Scientist: The target is Atr26 from Acinetobacter, possibly just one domain of it, and the binder is a 115-residue nanobody.

Target sequence: MIRNIWDRIFWKSGINVKGNHVSLKRGVIFQKQNLVIENYVHLGPNYYIHAGGGVYIGKGTIIGPKLKIWTVNHDYSSMDILPYNKNVKKGSVEIGEGCWIGLNVSICPNVKIGNGVIIAMSSVVTKDIPDFAIIGGNPAKVIKYRYENEDQYLVLKNSISQEKFYGKKYF

Starting nanobody: QVQLVESGGALVQPGGSLRLSCAASGFTSPIRYVRWYRQAPGKEREWVAGMFVRYDSTSYEDSVKGRFTISRDDARNTVYLQMNSLKPEDTAVYYCNVFGKDDYWGQGTQVTVSS

Here is the predicted structure of the unmutated complex.
Amino acid sequence: MIRNIWDRIFWKSGINVKGNHVSLKRGVIFQKQNLVIENYVHLGPNYYIHAGGGVYIGKGTIIGPKLKIWTVNHDYSSMDILPYNKNVKKGSVEIGEGCWIGLNVSICPNVKIGNGVIIAMSSVVTKDIPDFAIIGGNPAKVIKYRYENEDQYLVLKNSISQEKFYGKKYF
Amino acid sequence: QVQLVESGGALVQPGGSLRLSCAASGFTSPIRYVRWYRQAPGKEREWVAGMFVRYDSTSYEDSVKGRFTISRDDARNTVYLQMNSLKPEDTAVYYCNVFGKDDYWGQGTQVTVSS
Repeated sequence: MIRNIWDRIFWKSGINVKGNHVSLKRGVIFQKQNLVIENYVHLGPNYYIHAGGGVYIGKGTIIGPKLKIWTVNHDYSSMDILPYNKNVKKGSVEIGEGCWIGLNVSICPNVKIGNGVIIAMSSVVTKDIPDFAIIGGNPAKVIKYRYENEDQYLVLKNSISQEKFYGKKYF
Repeated sequence: QVQLVESGGALVQPGGSLRLSCAASGFTSPIRYVRWYRQAPGKEREWVAGMFVRYDSTSYEDSVKGRFTISRDDARNTVYLQMNSLKPEDTAVYYCNVFGKDDYWGQGTQVTVSS
């Protein structure tokens, strides 16, 4: 009610957005101070992000709707209390530069996604992903790389360093 | 074993400067995210600044923006917090917090800003 009006006006407050060319749609963020969004990023609507362990979204990354990121876990190692004890574990999530993340992707705590990664829609990312991989599934696996040889790899790497991002033109 | 040791806390006059250090040792995986927190007497611990190490990307709580700068020295495996234009309300124990596979905390260093 009154919170909905204030959410519409101030929902971006407290997010560390680095630059003037960011397309940030509406979503839910817990612990916003720990979320950094670099320039030329598009973050689609209806995301649900817990940033308590740190969330980084690199320059030029484009993300479809319904992104889910969690950075905390419960400690289930105890056998004398269920389902878990009072301890909370945190793990950061880093998304590299120039990635394309499809609709409805989920990213688990303590995951580092490299530069130029493509993530197929509805994937669940549970492990670190190397640069320029194309991944999909639940759990997500590397399907292939965006390059077939060293020359192509160097072109991709140069495109990152030269900031050849779609968002520079359109955001 | 993983250790974080903060140092550099001192008594300083308002308007003064300090540089805090957080020396990290014993890590078996790369440090990904570093934070500085502070806790004043009788208050909850509050976030002050953060740094994503891979990207040298820094962020600051609003009340310290422009006054505090987080940086690092990879050769010494140390993170710094440069604090300028210090105010009495900056008086607190300052903690570094490091994220890799798990999170780790230092024991703190006292900063006191008083005339």

Numbering runs sequentially along each chain, without an antibody scheme. What is the site like?

Colleague: It spans strands and loops of the target, with a glycine-rich stretch at Gly52 to Gly54, nearby Val36 and Tyr56, and charged residues including Lys90, Glu94 and Lys112. All the structures and binding effects here are computed, not measured.

Scientist: Each round makes substitutions in the baseline, the best design so far. We begin with Arg32Asp in CDR1 and Ser57Ala in CDR2. Arg32 touches target Glu94, Asn110 and Asp128, while Ser57 hydrogen-bonds to target Glu38 and rests on Tyr56. What happens?

Colleague: The pair scores far below the start, which stays the baseline. Asp32 forms a salt bridge with target Lys112 but sits near the like-charged Glu94, and Ala57 loses the hydrogen bond. These contacts don't settle what causes the drop.

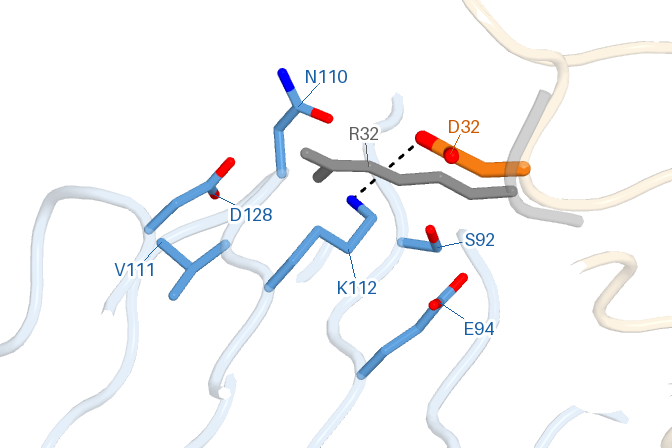
Arg32Asp near target Glu94, Lys112 and Asp128, with the old side chain gray, the new one orange and target residues blue. Dashes in these pictures mark polar contacts in a single prediction; the text follows the consensus of the predictions, so the two can differ.

Scientist: What about Tyr55Ile and Ser59Arg in CDR2? The original residues lie against target Tyr56 and Asn16, respectively.

Colleague: That variant is a far poorer predicted binder, and the model cannot place it reliably. Losing the ring or crowding in an arginine might be responsible, but there are no dependable contacts to judge by.

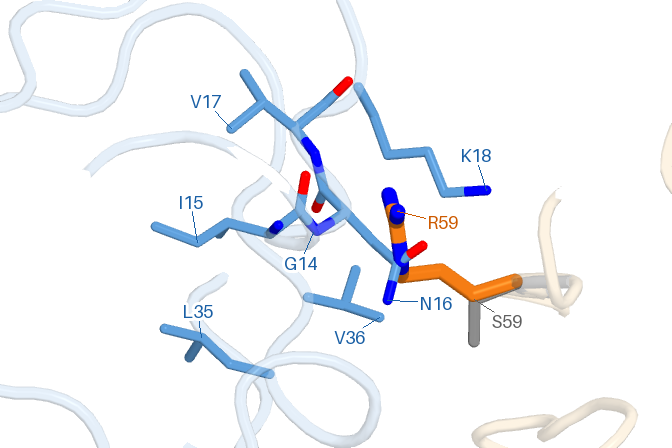
Ser59Arg laid onto the earlier design's pose, near target Asn16, Lys18 and Val36.

Scientist: In CDR3, Lys101 and Asp103 only graze target Lys90. How do Lys101Gly and Asp103Glu fare?

Colleague: The design is predicted to bind far more tightly and becomes the baseline. The Gly101 backbone hydrogen-bonds to target Asn110, and Glu103 settles against Lys90. Removing a positive charge near that lysine and lengthening the acid could both help.

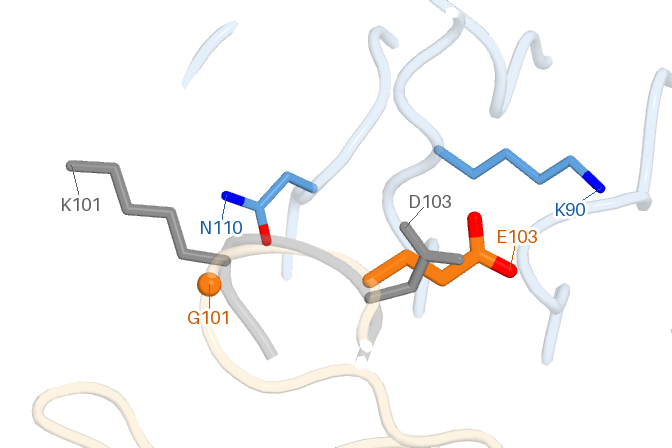
Lys101Gly and Asp103Glu with target Lys90 and Asn110.

Scientist: Arg35 in CDR1 hydrogen-bonds to target Asn34 and the Gly52 backbone, close to the like charge of Lys90. What does Arg35Asp do?

Colleague: It is expected to reduce affinity greatly. Asp35 gains a salt bridge with target Lys90 but gives up the hydrogen bonds. Arginine's reach and hydrogen-bond donors apparently matter more than matching the nearby charge.

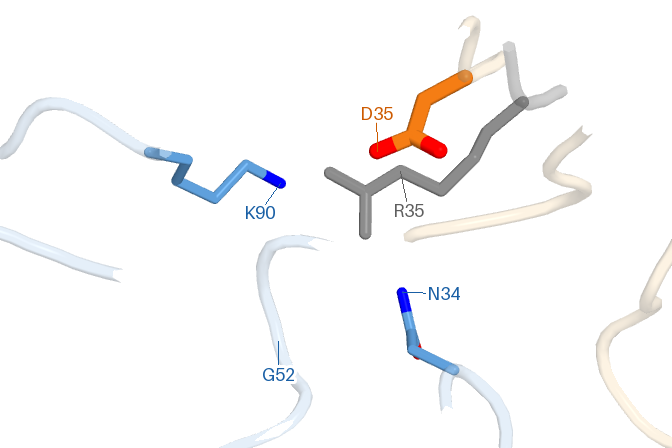
Arg35Asp with target Asn34, Gly52 and Lys90.

Scientist: Consider Tyr33Val with Tyr55Val. Tyr33 in CDR1 hydrogen-bonds to target Asn34 and covers Gly53 and Gly54. Binder Tyr55 contacts target Tyr56 and Glu97.

Colleague: This ranks far worse. Val33 only brushes target Gly53 and Ser92, and Val55 keeps Tyr56 but loses Glu97. Valine is probably too short to cover what the rings do.

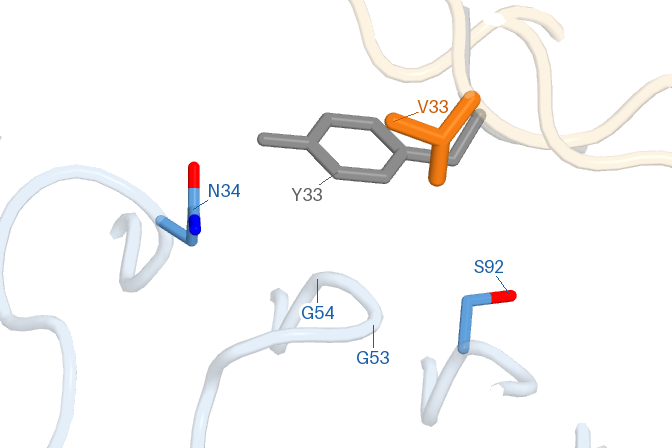
Tyr33Val with target Asn34, Gly53, Gly54 and Ser92.

Scientist: And Tyr55Val alone, replacing that ring against target Tyr56 and Glu97?

Colleague: It scores below the baseline, though less severely. Val55 again reaches only target Tyr56. The ring seems useful here, and the milder drop suggests that Tyr33Val adds a cost of its own.

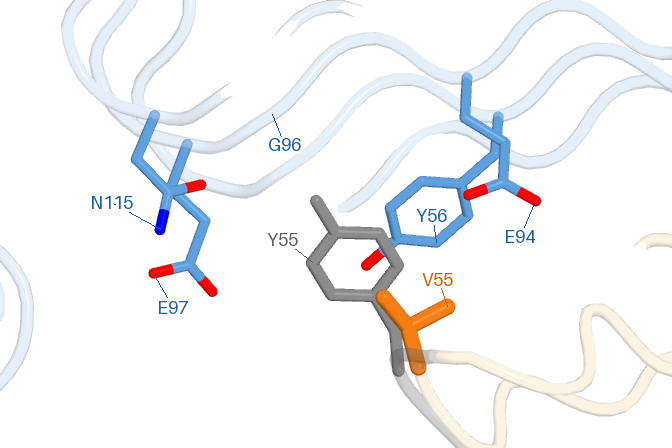
Tyr55Val with target Tyr56 and Glu97.

Scientist: Phe99 in CDR3 sits against target Gly53, Lys90 and Gly91. How does Phe99Ile compare?

Colleague: It is a better predicted binder and is carried forward. Ile99 contacts target Gly53, Gly91 and Ser92, while binder Asp102 now meets target Lys89. A compact, branched hydrophobic side chain may let the loop seat more closely.

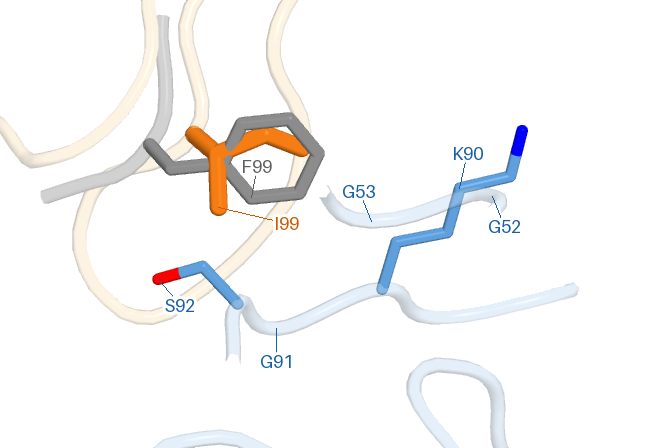
Phe99Ile with target Gly53, Lys90, Gly91 and Ser92.

Scientist: What of Gly101Pro and Glu103Asp? The Gly101 backbone bonds to target Asn110, and Glu103 now holds target Lys90 through packing, a salt bridge and a backbone hydrogen bond.

Colleague: Together they are predicted to bind more weakly. Pro101 loses the bond to Asn110, and Asp103 retains only the packing on Lys90. Proline's rigidity and aspartate's shorter reach are both plausible causes.

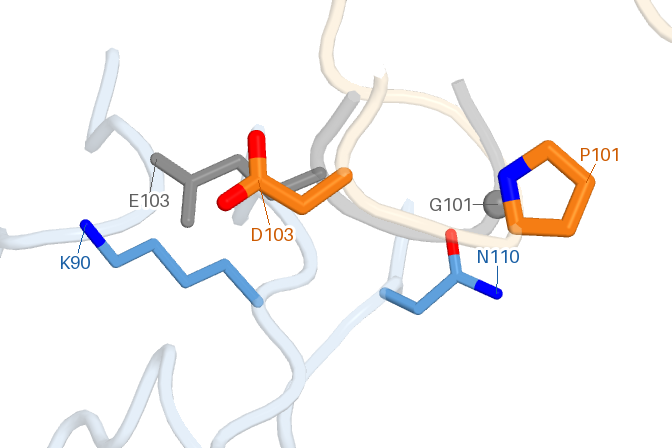
Gly101Pro and Glu103Asp with target Lys90 and Asn110.

Scientist: In CDR2, the Thr58 backbone hydrogen-bonds to target Lys18, and Ser59 touches target Asn16. What comes of Thr58His and Ser59Pro?

Colleague: The variant ranks worse. Pro59 adds contact with target Val36, but His58 hardly reaches Lys18. The backbone may be nudged out of hydrogen-bonding position, though either substitution could do that.

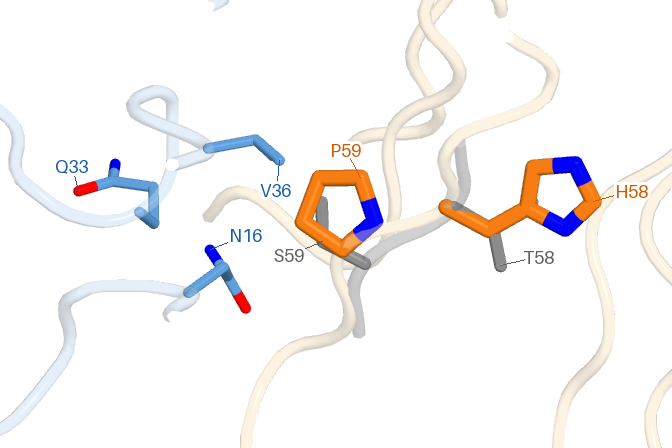
Thr58His and Ser59Pro near target Asn16, Gln33 and Val36.

Scientist: Take Phe52Lys and Tyr55His, both in CDR2. Phe52 lies across target Val36, Gly54, Val55 and Tyr56, and binder Tyr55 also leans on that tyrosine.

Colleague: They score far below the baseline, with no trustworthy placement on the target. Burying a charged lysine against this largely nonpolar patch is likely costly, although the histidine may contribute.

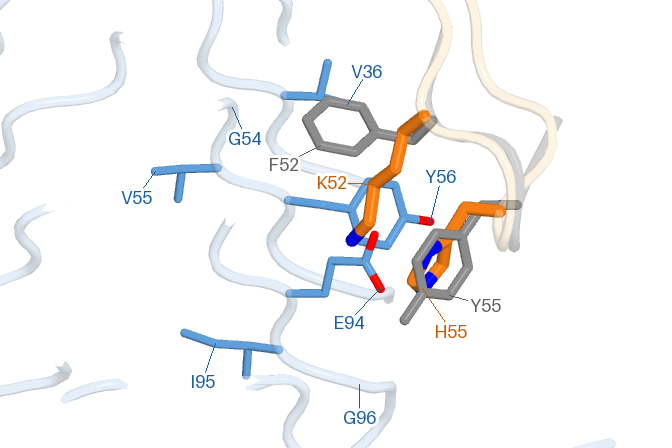
Phe52Lys and Tyr55His laid onto the earlier design's pose, near target Val36, Gly54, Val55 and Tyr56.

Scientist: What about Ser57Ala by itself? In this baseline, Ser57 just rests on target Tyr56.

Colleague: It ranks about the same, so serine stays. Ala57 keeps that contact, suggesting the hydroxyl is dispensable in this background.

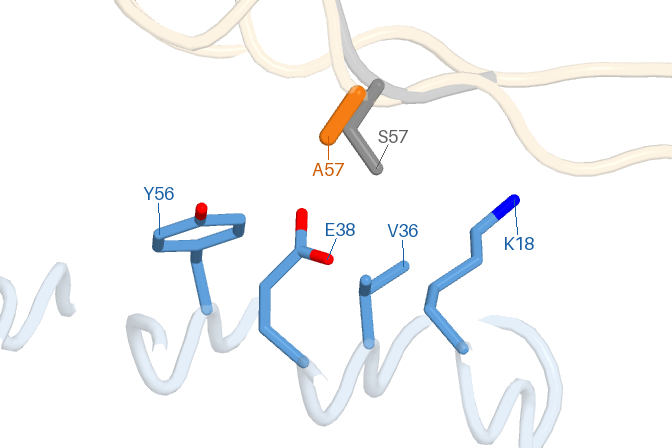
Ser57Ala with target Glu38 and Tyr56.

Scientist: Now Arg32Asp comes with Asp56Gly in CDR2. Arg32 touches target Glu94 and forms a salt bridge with Asp128. Binder Asp56 has no consistent target contact.

Colleague: This combination is expected to enhance affinity and becomes the baseline. Asp32 pairs with target Lys112, while binder Arg54 trades its repulsion from that lysine for a salt bridge with target Glu94. Gly56 makes no lasting contact but may relax the loop. The same charge pairing appears in the poorly ranked first round, so the glycine or the changed CDR3 may matter too.

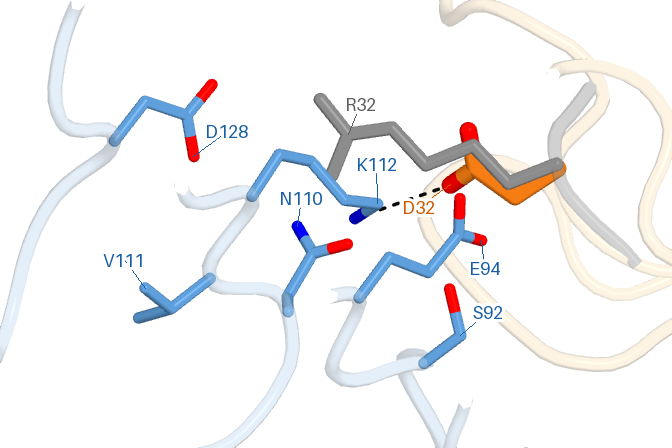
Arg32Asp with target Glu94, Lys112 and Asp128.

Scientist: How about Phe52Val and Ser59Glu? Phe52 covers the patch around target Val36 and Tyr56, reaching Glu94, and Ser59 touches target Asn16.

Colleague: That design is predicted to bind far more weakly. The nanobody shifts, leaving Val52 against target Asn16 and Glu59 scarcely touching it, and binder Tyr33 loses target Asn34. The phenyl ring plausibly anchors the pose, though its effect isn't isolated.

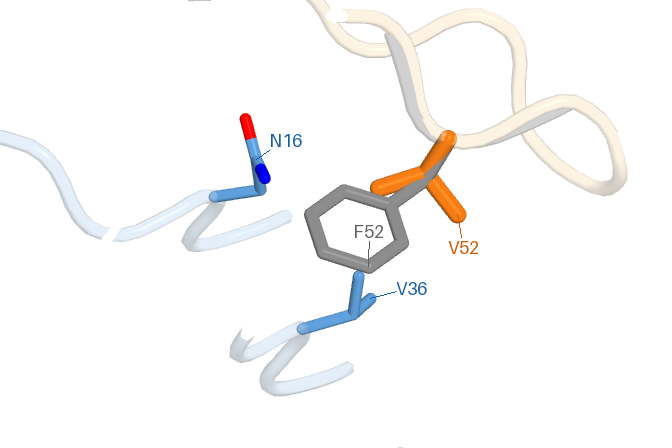
Phe52Val near target Asn16 and Val36, with the old binder laid onto the new pose.

Scientist: Asp32 pairs with target Lys112, and Ile99 contacts target Gly53, Lys90 and Gly91. What follows from Asp32Arg and Ile99Gln?

Colleague: The result ranks far worse. Arg32 bonds to target Asn110 and Asp128, but binder Arg54 loses its salt bridge. Gln99 hydrogen-bonds to the target's Gly53 backbone yet leaves Lys90 and Gly91, and binder Asp102 loses its hold. The new polar bonds seem not to repay those losses.

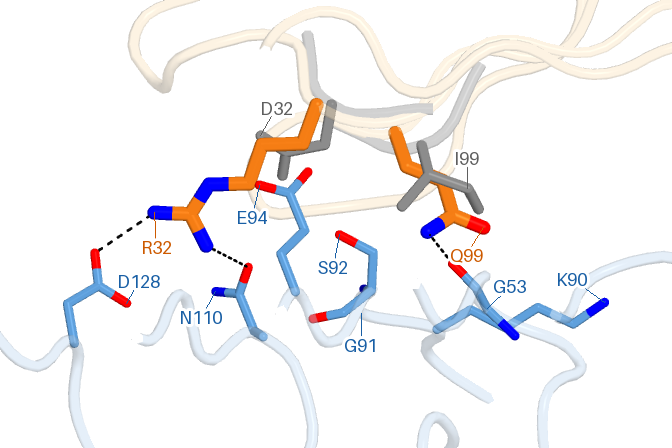
Asp32Arg and Ile99Gln with target Gly53, Lys90, Asn110 and Asp128.

Scientist: And Asp32Lys with Ile99Pro, replacing that same salt bridge and hydrophobic contact?

Colleague: It is a poorer predicted binder. Lys32 meets target Glu94 and Asn110, and Pro99 touches Gly53 and Lys90. CDR3 gains backbone bonds to target Lys90, but binder Asp102 disengages and Arg54 again loses its salt bridge. A positive charge at 32 may compete with Arg54 for the same region.

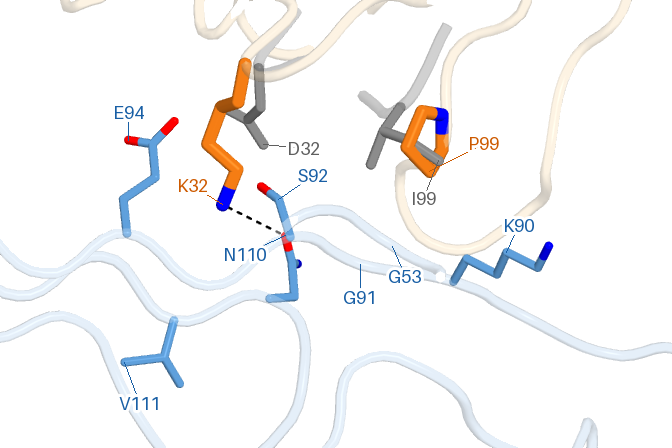
Asp32Lys and Ile99Pro with target Gly53, Lys90, Glu94 and Asn110.

Scientist: What do Tyr33Thr and Arg54Asp give? Tyr33 bonds to target Asn34 and covers Gly53 and Gly54, while binder Arg54 pairs with target Glu94 and touches Lys112.

Colleague: They are expected to reduce affinity sharply. Thr33 only skims target Gly53 and Ser92. Asp54 pairs with target Lys112 but faces the negative Glu94. Lost ring coverage and clustered acids could each hurt.

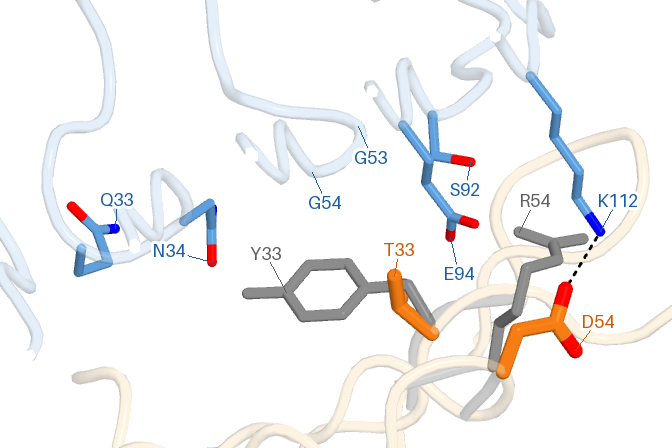
Tyr33Thr and Arg54Asp with target Asn34, Gly53, Glu94 and Lys112.

Scientist: Consider Asp32Lys with Gly101Lys. Asp32 pairs with target Lys112, and Gly101 now makes only glancing contact with target Lys90.

Colleague: The pair scores below the baseline. Lys32 hydrogen-bonds to target Asn110 but forfeits the salt bridge, and Lys101 merely brushes Lys90 and Asn110. Extra positive charge probably suits these lysine-bearing surroundings poorly.

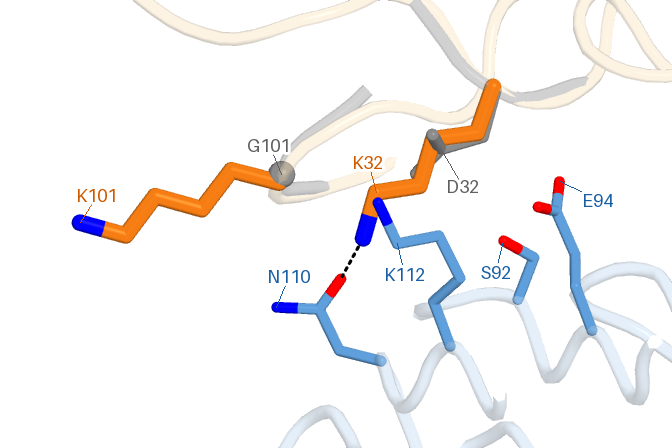
Asp32Lys and Gly101Lys near target Glu94, Asn110 and Lys112.

Scientist: What does Tyr33Ile do alone, replacing the ring on target Asn34, Gly53 and Gly54?

Colleague: It is predicted to bind more weakly. Ile33 touches target Gly54 and Ser92 but loses Asn34 and Gly53. Hydrophobic bulk apparently cannot replace a flat ring with a hydrogen-bonding tip.

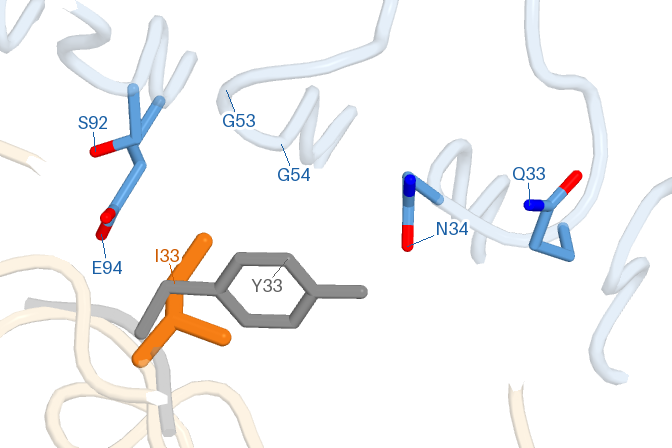
Tyr33Ile with target Asn34, Gly53, Gly54 and Ser92.

Scientist: Which design comes out best overall?

Colleague: The one carrying Arg32Asp, Asp56Gly, Phe99Ile, Lys101Gly and Asp103Glu. It ranks far better than the start, and its interface is predicted with confidence.

Final nanobody: QVQLVESGGALVQPGGSLRLSCAASGFTSPIDYVRWYRQAPGKEREWVAGMFVRYGSTSYEDSVKGRFTISRDDARNTVYLQMNSLKPEDTAVYYCNVIGGDEYWGQGTQVTVSS

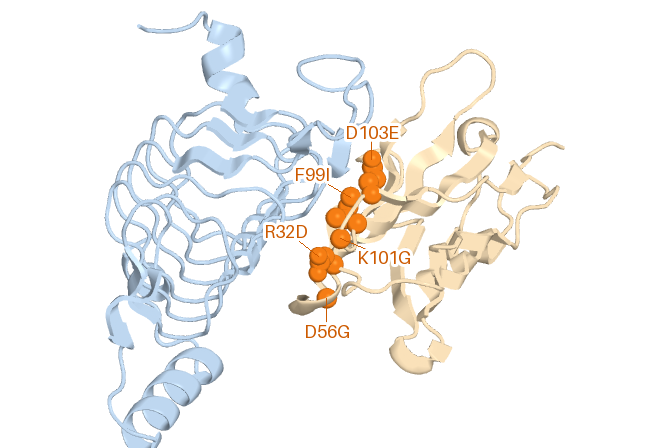
The final complex, with the target pale blue, the binder pale orange and side chains that differ from the start as orange spheres.

Scientist: So what does this target want from a binder?

Colleague: The predictions favor an aromatic core: Tyr33 over the target's Asn34 and glycine stretch, Phe52 on its Val36 and Tyr56 patch, and Tyr55 alongside. Binder Arg35 supplies long-reaching hydrogen bonds, and position 99 does best with the compact, hydrophobic isoleucine.

Around that core, they favor binder Asp32 facing target Lys112, Arg54 facing Glu94 and Glu103 reaching Lys90, with glycine at binder positions 56 and 101. Those preferences come from paired substitutions, so individual credit is uncertain. Position 57 tolerates serine or alanine in the later background.

The predictions argue against shrinking the core rings, placing charge at 52, disturbing the backbone at 58 and 59, adding lysines at 32 or 101, and trading Arg35's hydrogen bonds for a salt bridge.